# Design review: a minibinder for archaeal ribosomal protein uL30

A histidine stands out among the arginines and lysines of this site on the target, the archaeal large ribosomal subunit protein uL30. It sits in a loop beside a proline, offering a ring that can both pack and form hydrogen bonds.

Target sequence: MAYAVIRIRGRVGVRRDIADTLKMLRLHKVNHCVIIPETETFKGMLQKVKDYVTWGEIDKDTLVKLILKRGRLPGNKKVNPEIIKELTGMDVEELAEKIINGEIKLKETPLKPVFRLHPPRKGFERGGIKKPFSVGGALGYRGEKINELLEKMM

Starting binder, 80 residues: DPYERKVRALREKMERMRERLRRIEPSESAKDEFRDAYYDMKNEYEDLADELPPHERRRLKIIYRREMREAVREFVERLQ

Predicted starting complex, target first:
Amino acid sequence: MAYAVIRIRGRVGVRRDIADTLKMLRLHKVNHCVIIPETETFKGMLQKVKDYVTWGEIDKDTLVKLILKRGRLPGNKKVNPEIIKELTGMDVEELAEKIINGEIKLKETPLKPVFRLHPPRKGFERGGIKKPFSVGGALGYRGEKINELLEKMM
Amino acid sequence: DPYERKVRALREKMERMRERLRRIEPSESAKDEFRDAYYDMKNEYEDLADELPPHERRRLKIIYRREMREAVREFVERLQ
């Protein structure tokens, strides 16, 4: 399984250790999204930054859409199914499946490791960006609901 | 100077993208199209600006923010 992690709060007032962890995750700006394996190390990092990000288990269909709409090559060049097949030897669906199950790391592909999303259509949850998802806000773990949020931000 | 070429290329790209925003016919249904183009432009600007030294980034940021405010203002005015 893989997590999609989205940064939703900015840099004002961020403690140095939290800022360092966000940097290690490559989450430099609001609305950036990364795909990471579901490991104990990454779970620990996510807990450290939980007040600045939201995350959950990305499914194959959502990752396919994310790659095709927001995937970029060096030079910020867009991709399409033919380019993905040419560069990886795989259909985009197969590539997404292998990323999710850990057979391929995104950094092993020509794609940039960070997806730059748009702000979510219709905004975040009514509780806002300073409360956790569990109480109606936008922060922290949201499980499979990450896929709905990604649809709104791609 | 490699930075001068990058700055010129970025300005030219920003101008082309602003022209694309202006060509979007204003309507309620076109708001989504404008929004998508606006944020694509913002993301592309930030990618290119990250390759520049801090001094050039600050200078271009001022220009970029002004251009974006103008584009939004023009679209909103044309809706009315």

All structures and binding outcomes described here come from computation, and none has been measured.

The starting binder meets the target with its second helix. Binder residues Asp32, Arg35, Asp36 and Tyr39 face the target loop carrying His118, Pro119 and Arg121. Further along, binder Asn43 lies against Arg116 on a target strand, while binder Asp40, Asp47 and Asp50 form salt bridges with the basic surface. Every mutation below is in the binder, and each mutant is made from the best design so far.

## Mutant 1

Asp32 to Asn, Arg35 to Lys and Glu46 to Phe all fall in helix 2. Asp32 forms a salt bridge with target Arg121, Arg35 lies against that arginine and hydrogen-bonds to the backbone of target Pro119, and Glu46 grazes target Lys29.

Predicted binding drops sharply, and the starting design stays. The mutant has no dependable placement on the target. A lost salt bridge or shorter reach at position 35 could be responsible, but the mutations cannot be separated.

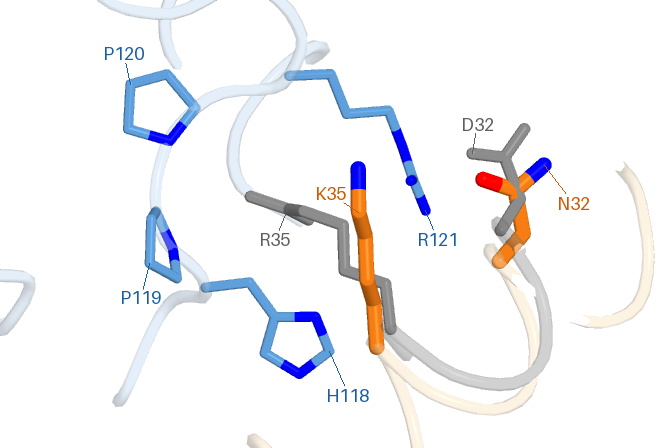
Arg35 to Lys and Asp32 to Asn are overlaid on the earlier pose, with old side chains gray, new ones orange, and target His118, Pro119, Pro120 and Arg121 blue. These views use one predicted model apiece and draw its polar contacts as dashes; only those that persist from model to model count as bonds in the text.

## Mutant 2

Arg35 to Thr alone replaces the side chain that reaches the target's Pro119 backbone.

Following this mutation, the binder is predicted to bind far more weakly, with no reliable bound structure. Threonine is probably too short to make that hydrogen bond, and it also suits helices less well.

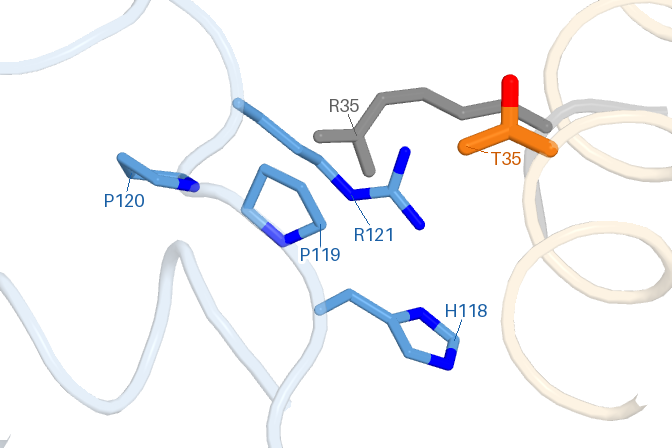
Arg35 to Thr is overlaid on the earlier pose beside target His118, Pro119 and Arg121.

## Mutant 3

Asp32 to Glu comes with Glu56 to Asp and Ile62 to Arg in helix 3. Asp32 pairs with target Arg121, while the other two make no lasting target contact.

Computed affinity stands above that of the best design so far, and all three mutations are carried forward. Glu32 keeps the salt bridge, and the others remain outside the interface. The longer acid may reach its partner more comfortably, though its contribution is not isolated.

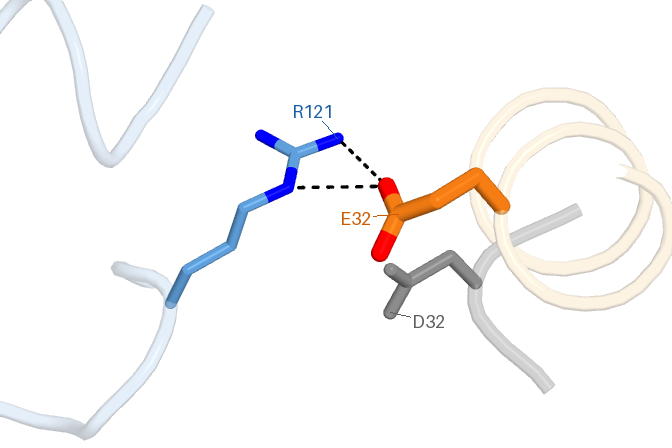
Asp32 to Glu is shown with target Arg121.

## Mutant 4

Tyr39 to Gln removes a helix 2 ring that rests against target His118 and Pro119.

Against the best design so far, this mutant loses on predicted affinity. Gln39 lies against target Arg70 and His118 but leaves Pro119. Binder Arg35 gains contacts with target His118 and the Lys152 backbone, while binder Asp36 loses its contacts and Asp40 its bond to His118. The rearrangement apparently cannot replace a broad ring covering the loop.

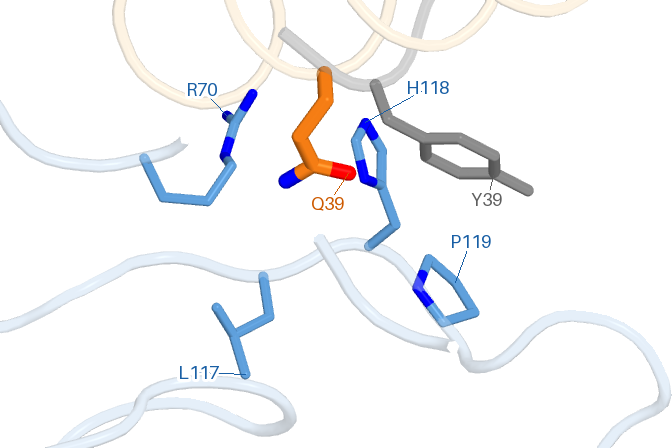
Tyr39 to Gln is shown with target Arg70, His118 and Pro119.

## Mutant 5

Asp36 to Leu, Asp40 to Tyr and Asn43 to Trp alter the middle of helix 2. Asp36 touches target His118 and pairs with Arg121, Asp40 bonds to target Arg70 and His118, and Asn43 hydrogen-bonds to the target's Arg116 backbone.

Modelled binding falls steeply, and no clear docking emerges. Exchanging acids for bulk probably suits this basic surface poorly, although no single mutation can be blamed.

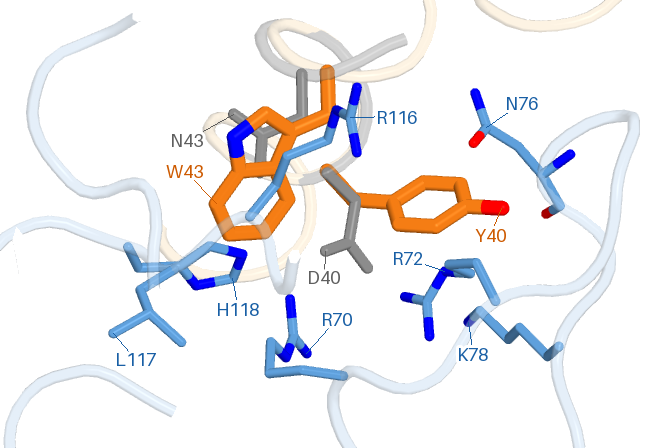
Asn43 to Trp and Asp40 to Tyr are overlaid on the earlier pose near target Arg70, Arg116 and His118.

## Mutant 6

This mutant combines Tyr39 to Phe, Asn43 to Met, Glu44 to His and Glu46 to Met. On the target, the tyrosine touches His118 and Pro119, the asparagine Arg116, and the glutamates Asn76 and Lys29 respectively.

The binder is expected to bind much more weakly, and its position becomes uncertain. Lost negative charge is a plausible cause. Whether phenylalanine alone would serve at position 39 remains open.

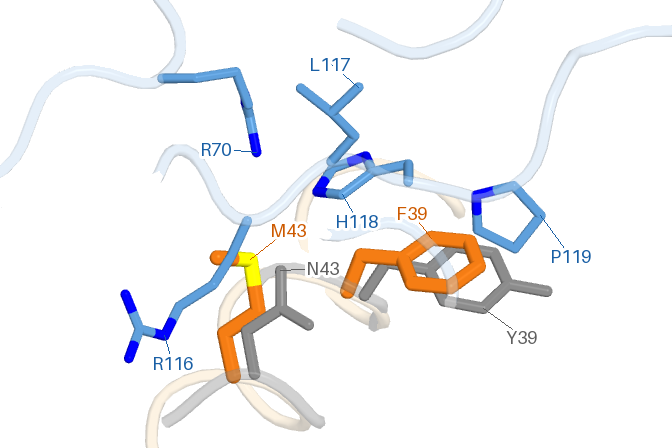
Asn43 to Met and Tyr39 to Phe are overlaid on the earlier pose near target Arg116, His118 and Pro119.

## Mutant 7

The mutations are Tyr39 to Asp, Asp40 to Thr, Glu44 to Arg and Asp50 to Lys. Tyr39 covers the target's histidine loop, Glu44 touches target Asn76, and Asp40 and Asp50 pair with target Arg70 and Lys29 respectively.

Predicted affinity stands far below that of the best design so far, with no trustworthy complex. Losing the ring and bringing positive charges toward a basic surface may both contribute.

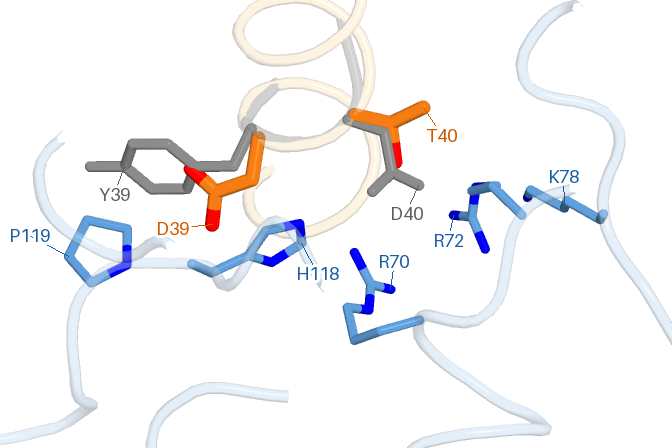
Asp40 to Thr and Tyr39 to Asp are overlaid on the earlier pose near target Arg70, His118 and Pro119.

## Mutant 8

Arg35 to Gln neutralizes a side chain that bonds to the target's Pro119 backbone but sits near the like charge of target Arg121.

This mutant loses heavily on computed affinity and has no well-defined binding mode. Arginine's reach and hydrogen bonding seem to outweigh any repulsion it suffers.

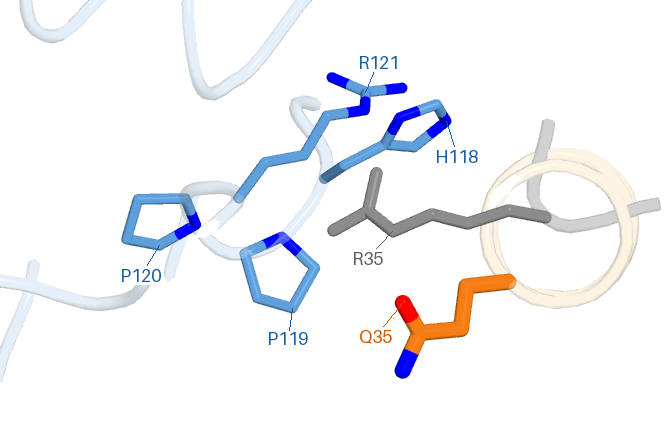
Arg35 to Gln is shown with target His118, Pro119 and Arg121.

## Mutant 9

Glu32 to Lys, Asp40 to Arg and Glu46 to Phe replace three acids. Their target partners are, in order, Arg121, Arg70 together with His118, and Lys29.

Predicted binding drops a long way, and the binder cannot be placed with confidence. The charge reversals probably turn salt bridges into repulsion, while the phenylalanine's share is unknown.

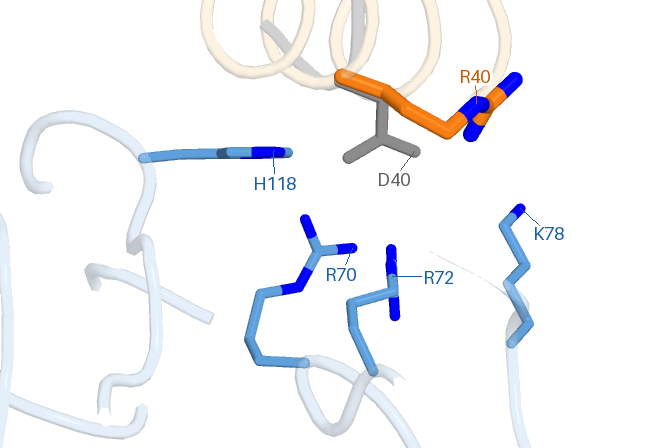
Asp40 to Arg is overlaid on the earlier pose near target Arg70, Arg72, Lys78 and His118.

## Mutant 10

Asn43 to Phe replaces a small amide that lies against target Arg116 and hydrogen-bonds to its backbone.

Following this mutation, the binder is predicted to bind more strongly, and Phe43 is carried forward. Its ring contacts both Arg116 and His118 of the target. Binder Arg35 now touches and hydrogen-bonds to His118, while binder Asp36 loses its contacts and Asp40 its bond to that histidine. Aromatic packing between strand and loop seems worth more than the contacts given up.

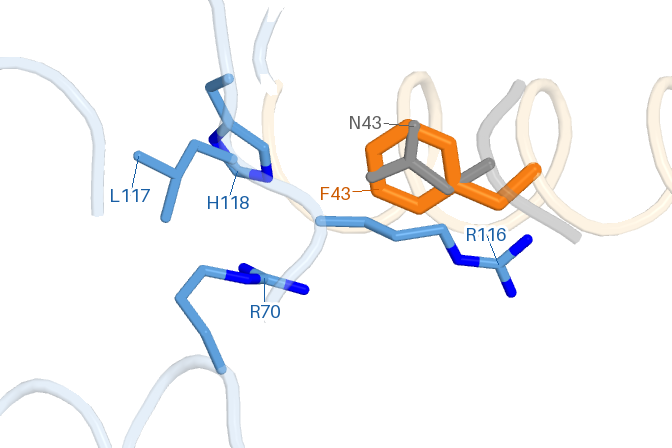
Asn43 to Phe is shown with target Arg70, Arg116, Leu117 and His118.

## Mutant 11

Glu32 to Tyr, Phe43 to Tyr and Asp50 to Glu span the interface. Glu32 and Asp50 pair with target Arg121 and Lys29 respectively, and Phe43 rests on target Arg116 and His118.

Modelled affinity stands below that of the best design so far, and the binder shifts. Tyr32 lies against target Arg121 and Lys122, Tyr43 leaves His118 and bonds to the target's Leu117 backbone, and Glu50 only brushes target Asn76. Binder Asp36 regains His118, but Arg35 loses its hydrogen bonds to the loop. That loss and the broken salt bridges may explain the decline.

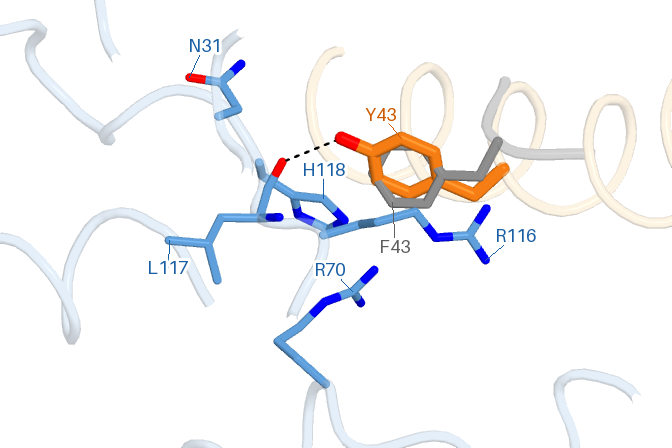
Phe43 to Tyr is shown with target Arg116, Leu117 and His118.

## Mutant 12

Tyr39 to Glu puts an acid in place of the ring on target His118 and Pro119.

Against the best design so far, this mutant loses by a wide margin on predicted affinity, leaving no credible bound arrangement. Even on a basic target, this position appears to need packing surface more than negative charge.

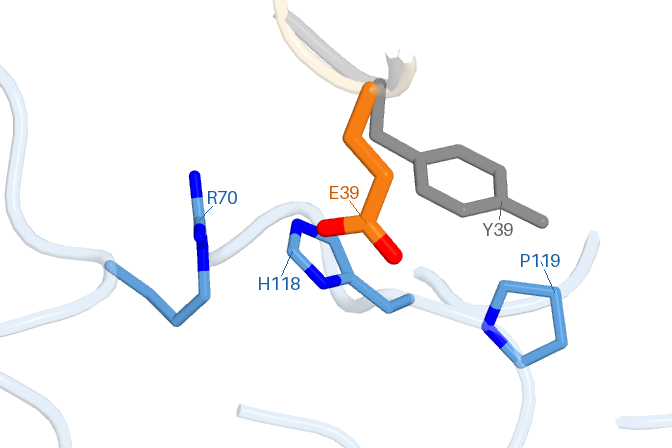
Tyr39 to Glu is overlaid on the earlier pose near target Arg70, His118 and Pro119.

## Mutant 13

Glu12 to Ala in helix 1 joins Ser27 to Gly and Pro53 to Ser in the loops. None of the old residues consistently touches the target.

Computed binding rises, and all three mutations are kept. The new residues also stay off the interface, and binder Arg20 comes near the like charge of target Lys78. These contacts do not explain the gain.

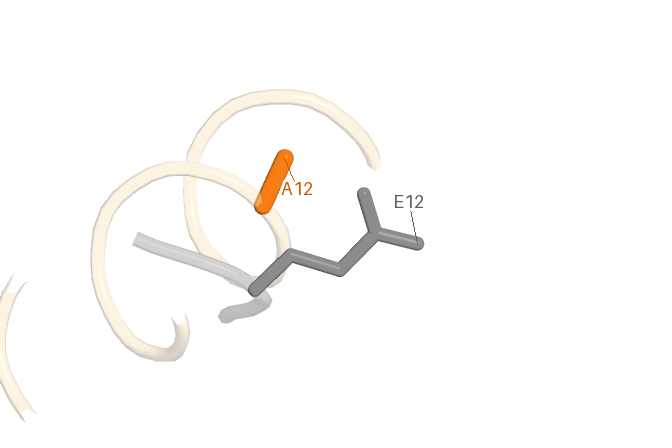
Glu12 to Ala is shown with no target residue close enough to draw.

## Mutant 14

Arg35 to Ala trims a side chain that now lies against target His118 and Arg121 and hydrogen-bonds to His118 and the Pro119 backbone.

The binder is expected to bind far more weakly, and its docking is unresolved. Since alanine favors helices, the likely cause is the loss of arginine's contacts.

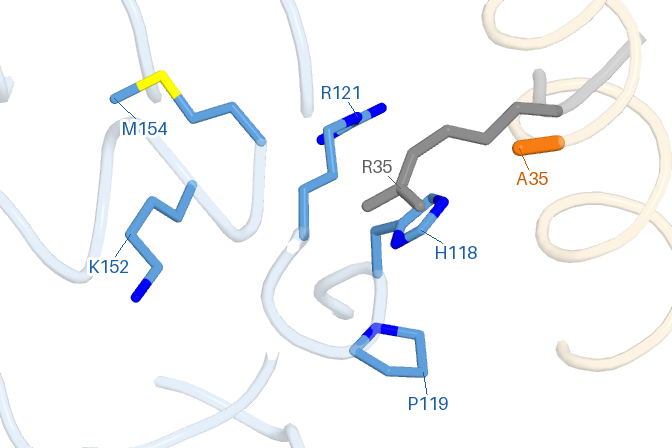
Arg35 to Ala is shown with target His118, Pro119, Arg121, Lys152 and Met154.

## Mutant 15

His55 to Tyr changes a helix 3 residue with no persistent target contact.

Predicted affinity stands about level with that of the best design so far, and the mutation is not kept. Tyr55 finds no target partner either, which probably accounts for the similar result.

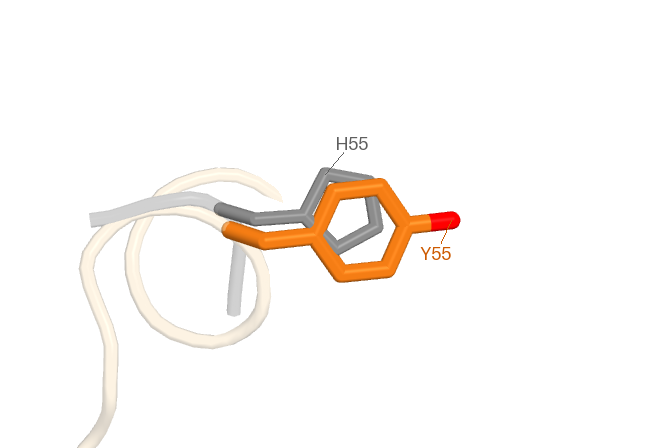
His55 to Tyr is shown with no target residue nearby.

## Mutant 16

Tyr39 to Arg, Asp40 to Ser, Phe43 to Met and Glu44 to Tyr alter the center of the interface. The old rings cover target Arg116, His118 and Pro119. Asp40 by now pairs with target Arg72 and Lys78, and Glu44 hydrogen-bonds to target Asn76.

This mutant loses badly on modelled affinity, with no convincing placement. Removing both rings and both acids while adding a positive charge probably harms packing and attraction together.

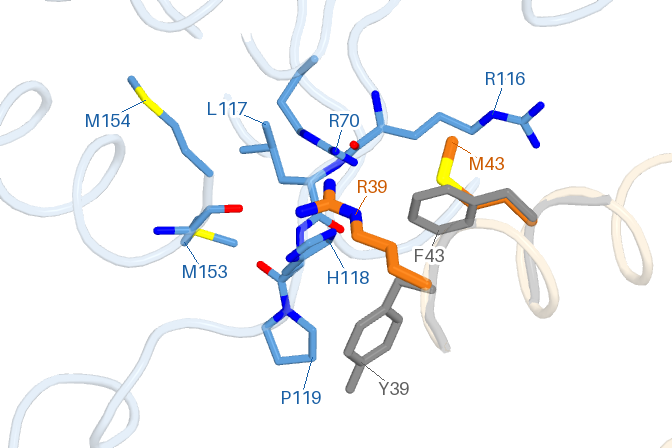
Phe43 to Met and Tyr39 to Arg are overlaid on the earlier pose near target Arg116, His118 and Pro119.

## Mutant 17

Arg35 to Ile puts a branched hydrocarbon where arginine engages target His118, Pro119 and Arg121.

Predicted binding drops sharply. Ile35 holds no stable contact, and binder Glu44 loses its bond to target Asn76, although binder Phe43 picks up target Leu117. Hydrophobic bulk seems no substitute for a long side chain ending in a flat hydrogen-bond donor.

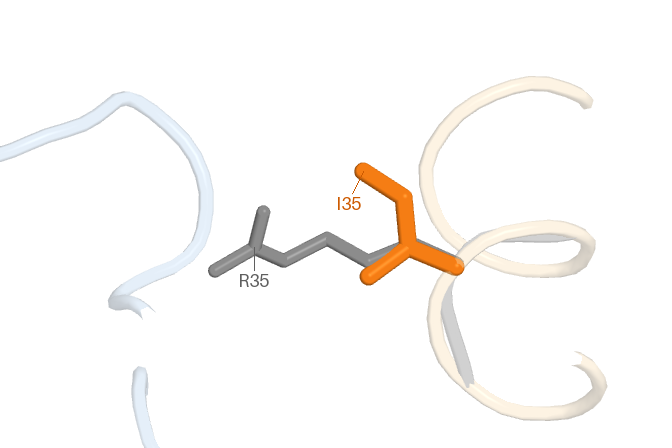
Arg35 to Ile is shown with the old binder overlaid on the new pose and no target residue close enough to draw.

## Mutant 18

Glu4 to Arg and Glu15 to Ala in helix 1 accompany Pro26 to Lys in a loop and Glu51 to Lys in helix 2. None of these positions has a regular target partner.

Following these mutations, the binder is predicted to bind more strongly, and all four are kept. The new residues make no sustained contacts that would explain this. Added positive charge is apparently tolerated away from the interface.

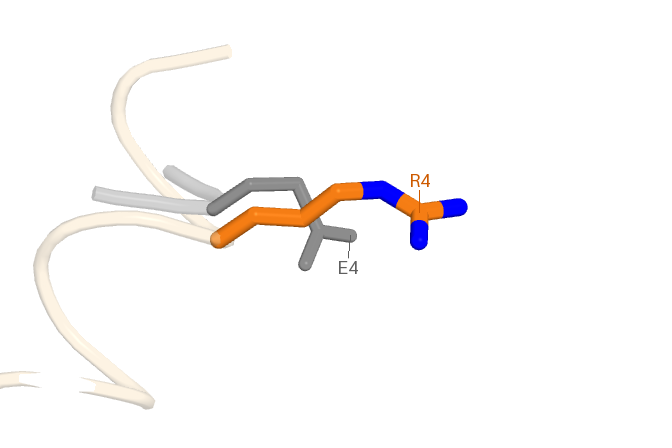
Glu4 to Arg is shown with no target residue nearby.

## The final design

Mutant 18 is the best design overall, with a confidently modelled interface and predicted binding far above that of the start. It carries the mutations of mutants 3, 10, 13 and 18.

Final sequence: DPYRRKVRALRAKMARMRERLRRIEKGESAKEEFRDAYYDMKFEYEDLADKLSPHDRRRLKRIYRREMREAVREFVERLQ

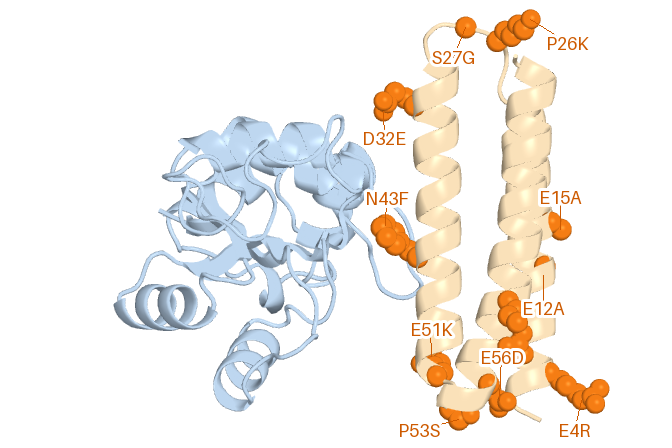
The whole final complex is shown with the target pale blue, the binder pale orange and side chains that differ from the start as orange spheres.

## What this target wants from a binder

The predictions favor a helix that surrounds target His118 with an arginine and two aromatic rings. Binder Arg35 bonds to that histidine and the Pro119 backbone, and Thr, Gln, Ala and Ile each fare far worse there. Binder Tyr39 covers target His118 and Pro119, where Gln is worse and Glu much worse. Binder Phe43 spans target Arg116 and His118, and is the only predicted gain traced to a single mutation.

Around this core, the predictions favor acids: binder Glu32 for target Arg121, Asp40 for target Arg72 and Lys78, Glu44 for target Asn76, Asp47 for target Asn76 and Arg116, and Asp50 for target Lys29. Their individual worth is less certain, because Asp47 is never mutated and the others change only in combination.

Positions off the interface leave room for variation, including positive charge. On the binding face, the predictions argue against shortening Arg35, giving up the ring at position 39, or exchanging several acids for neutral or basic side chains.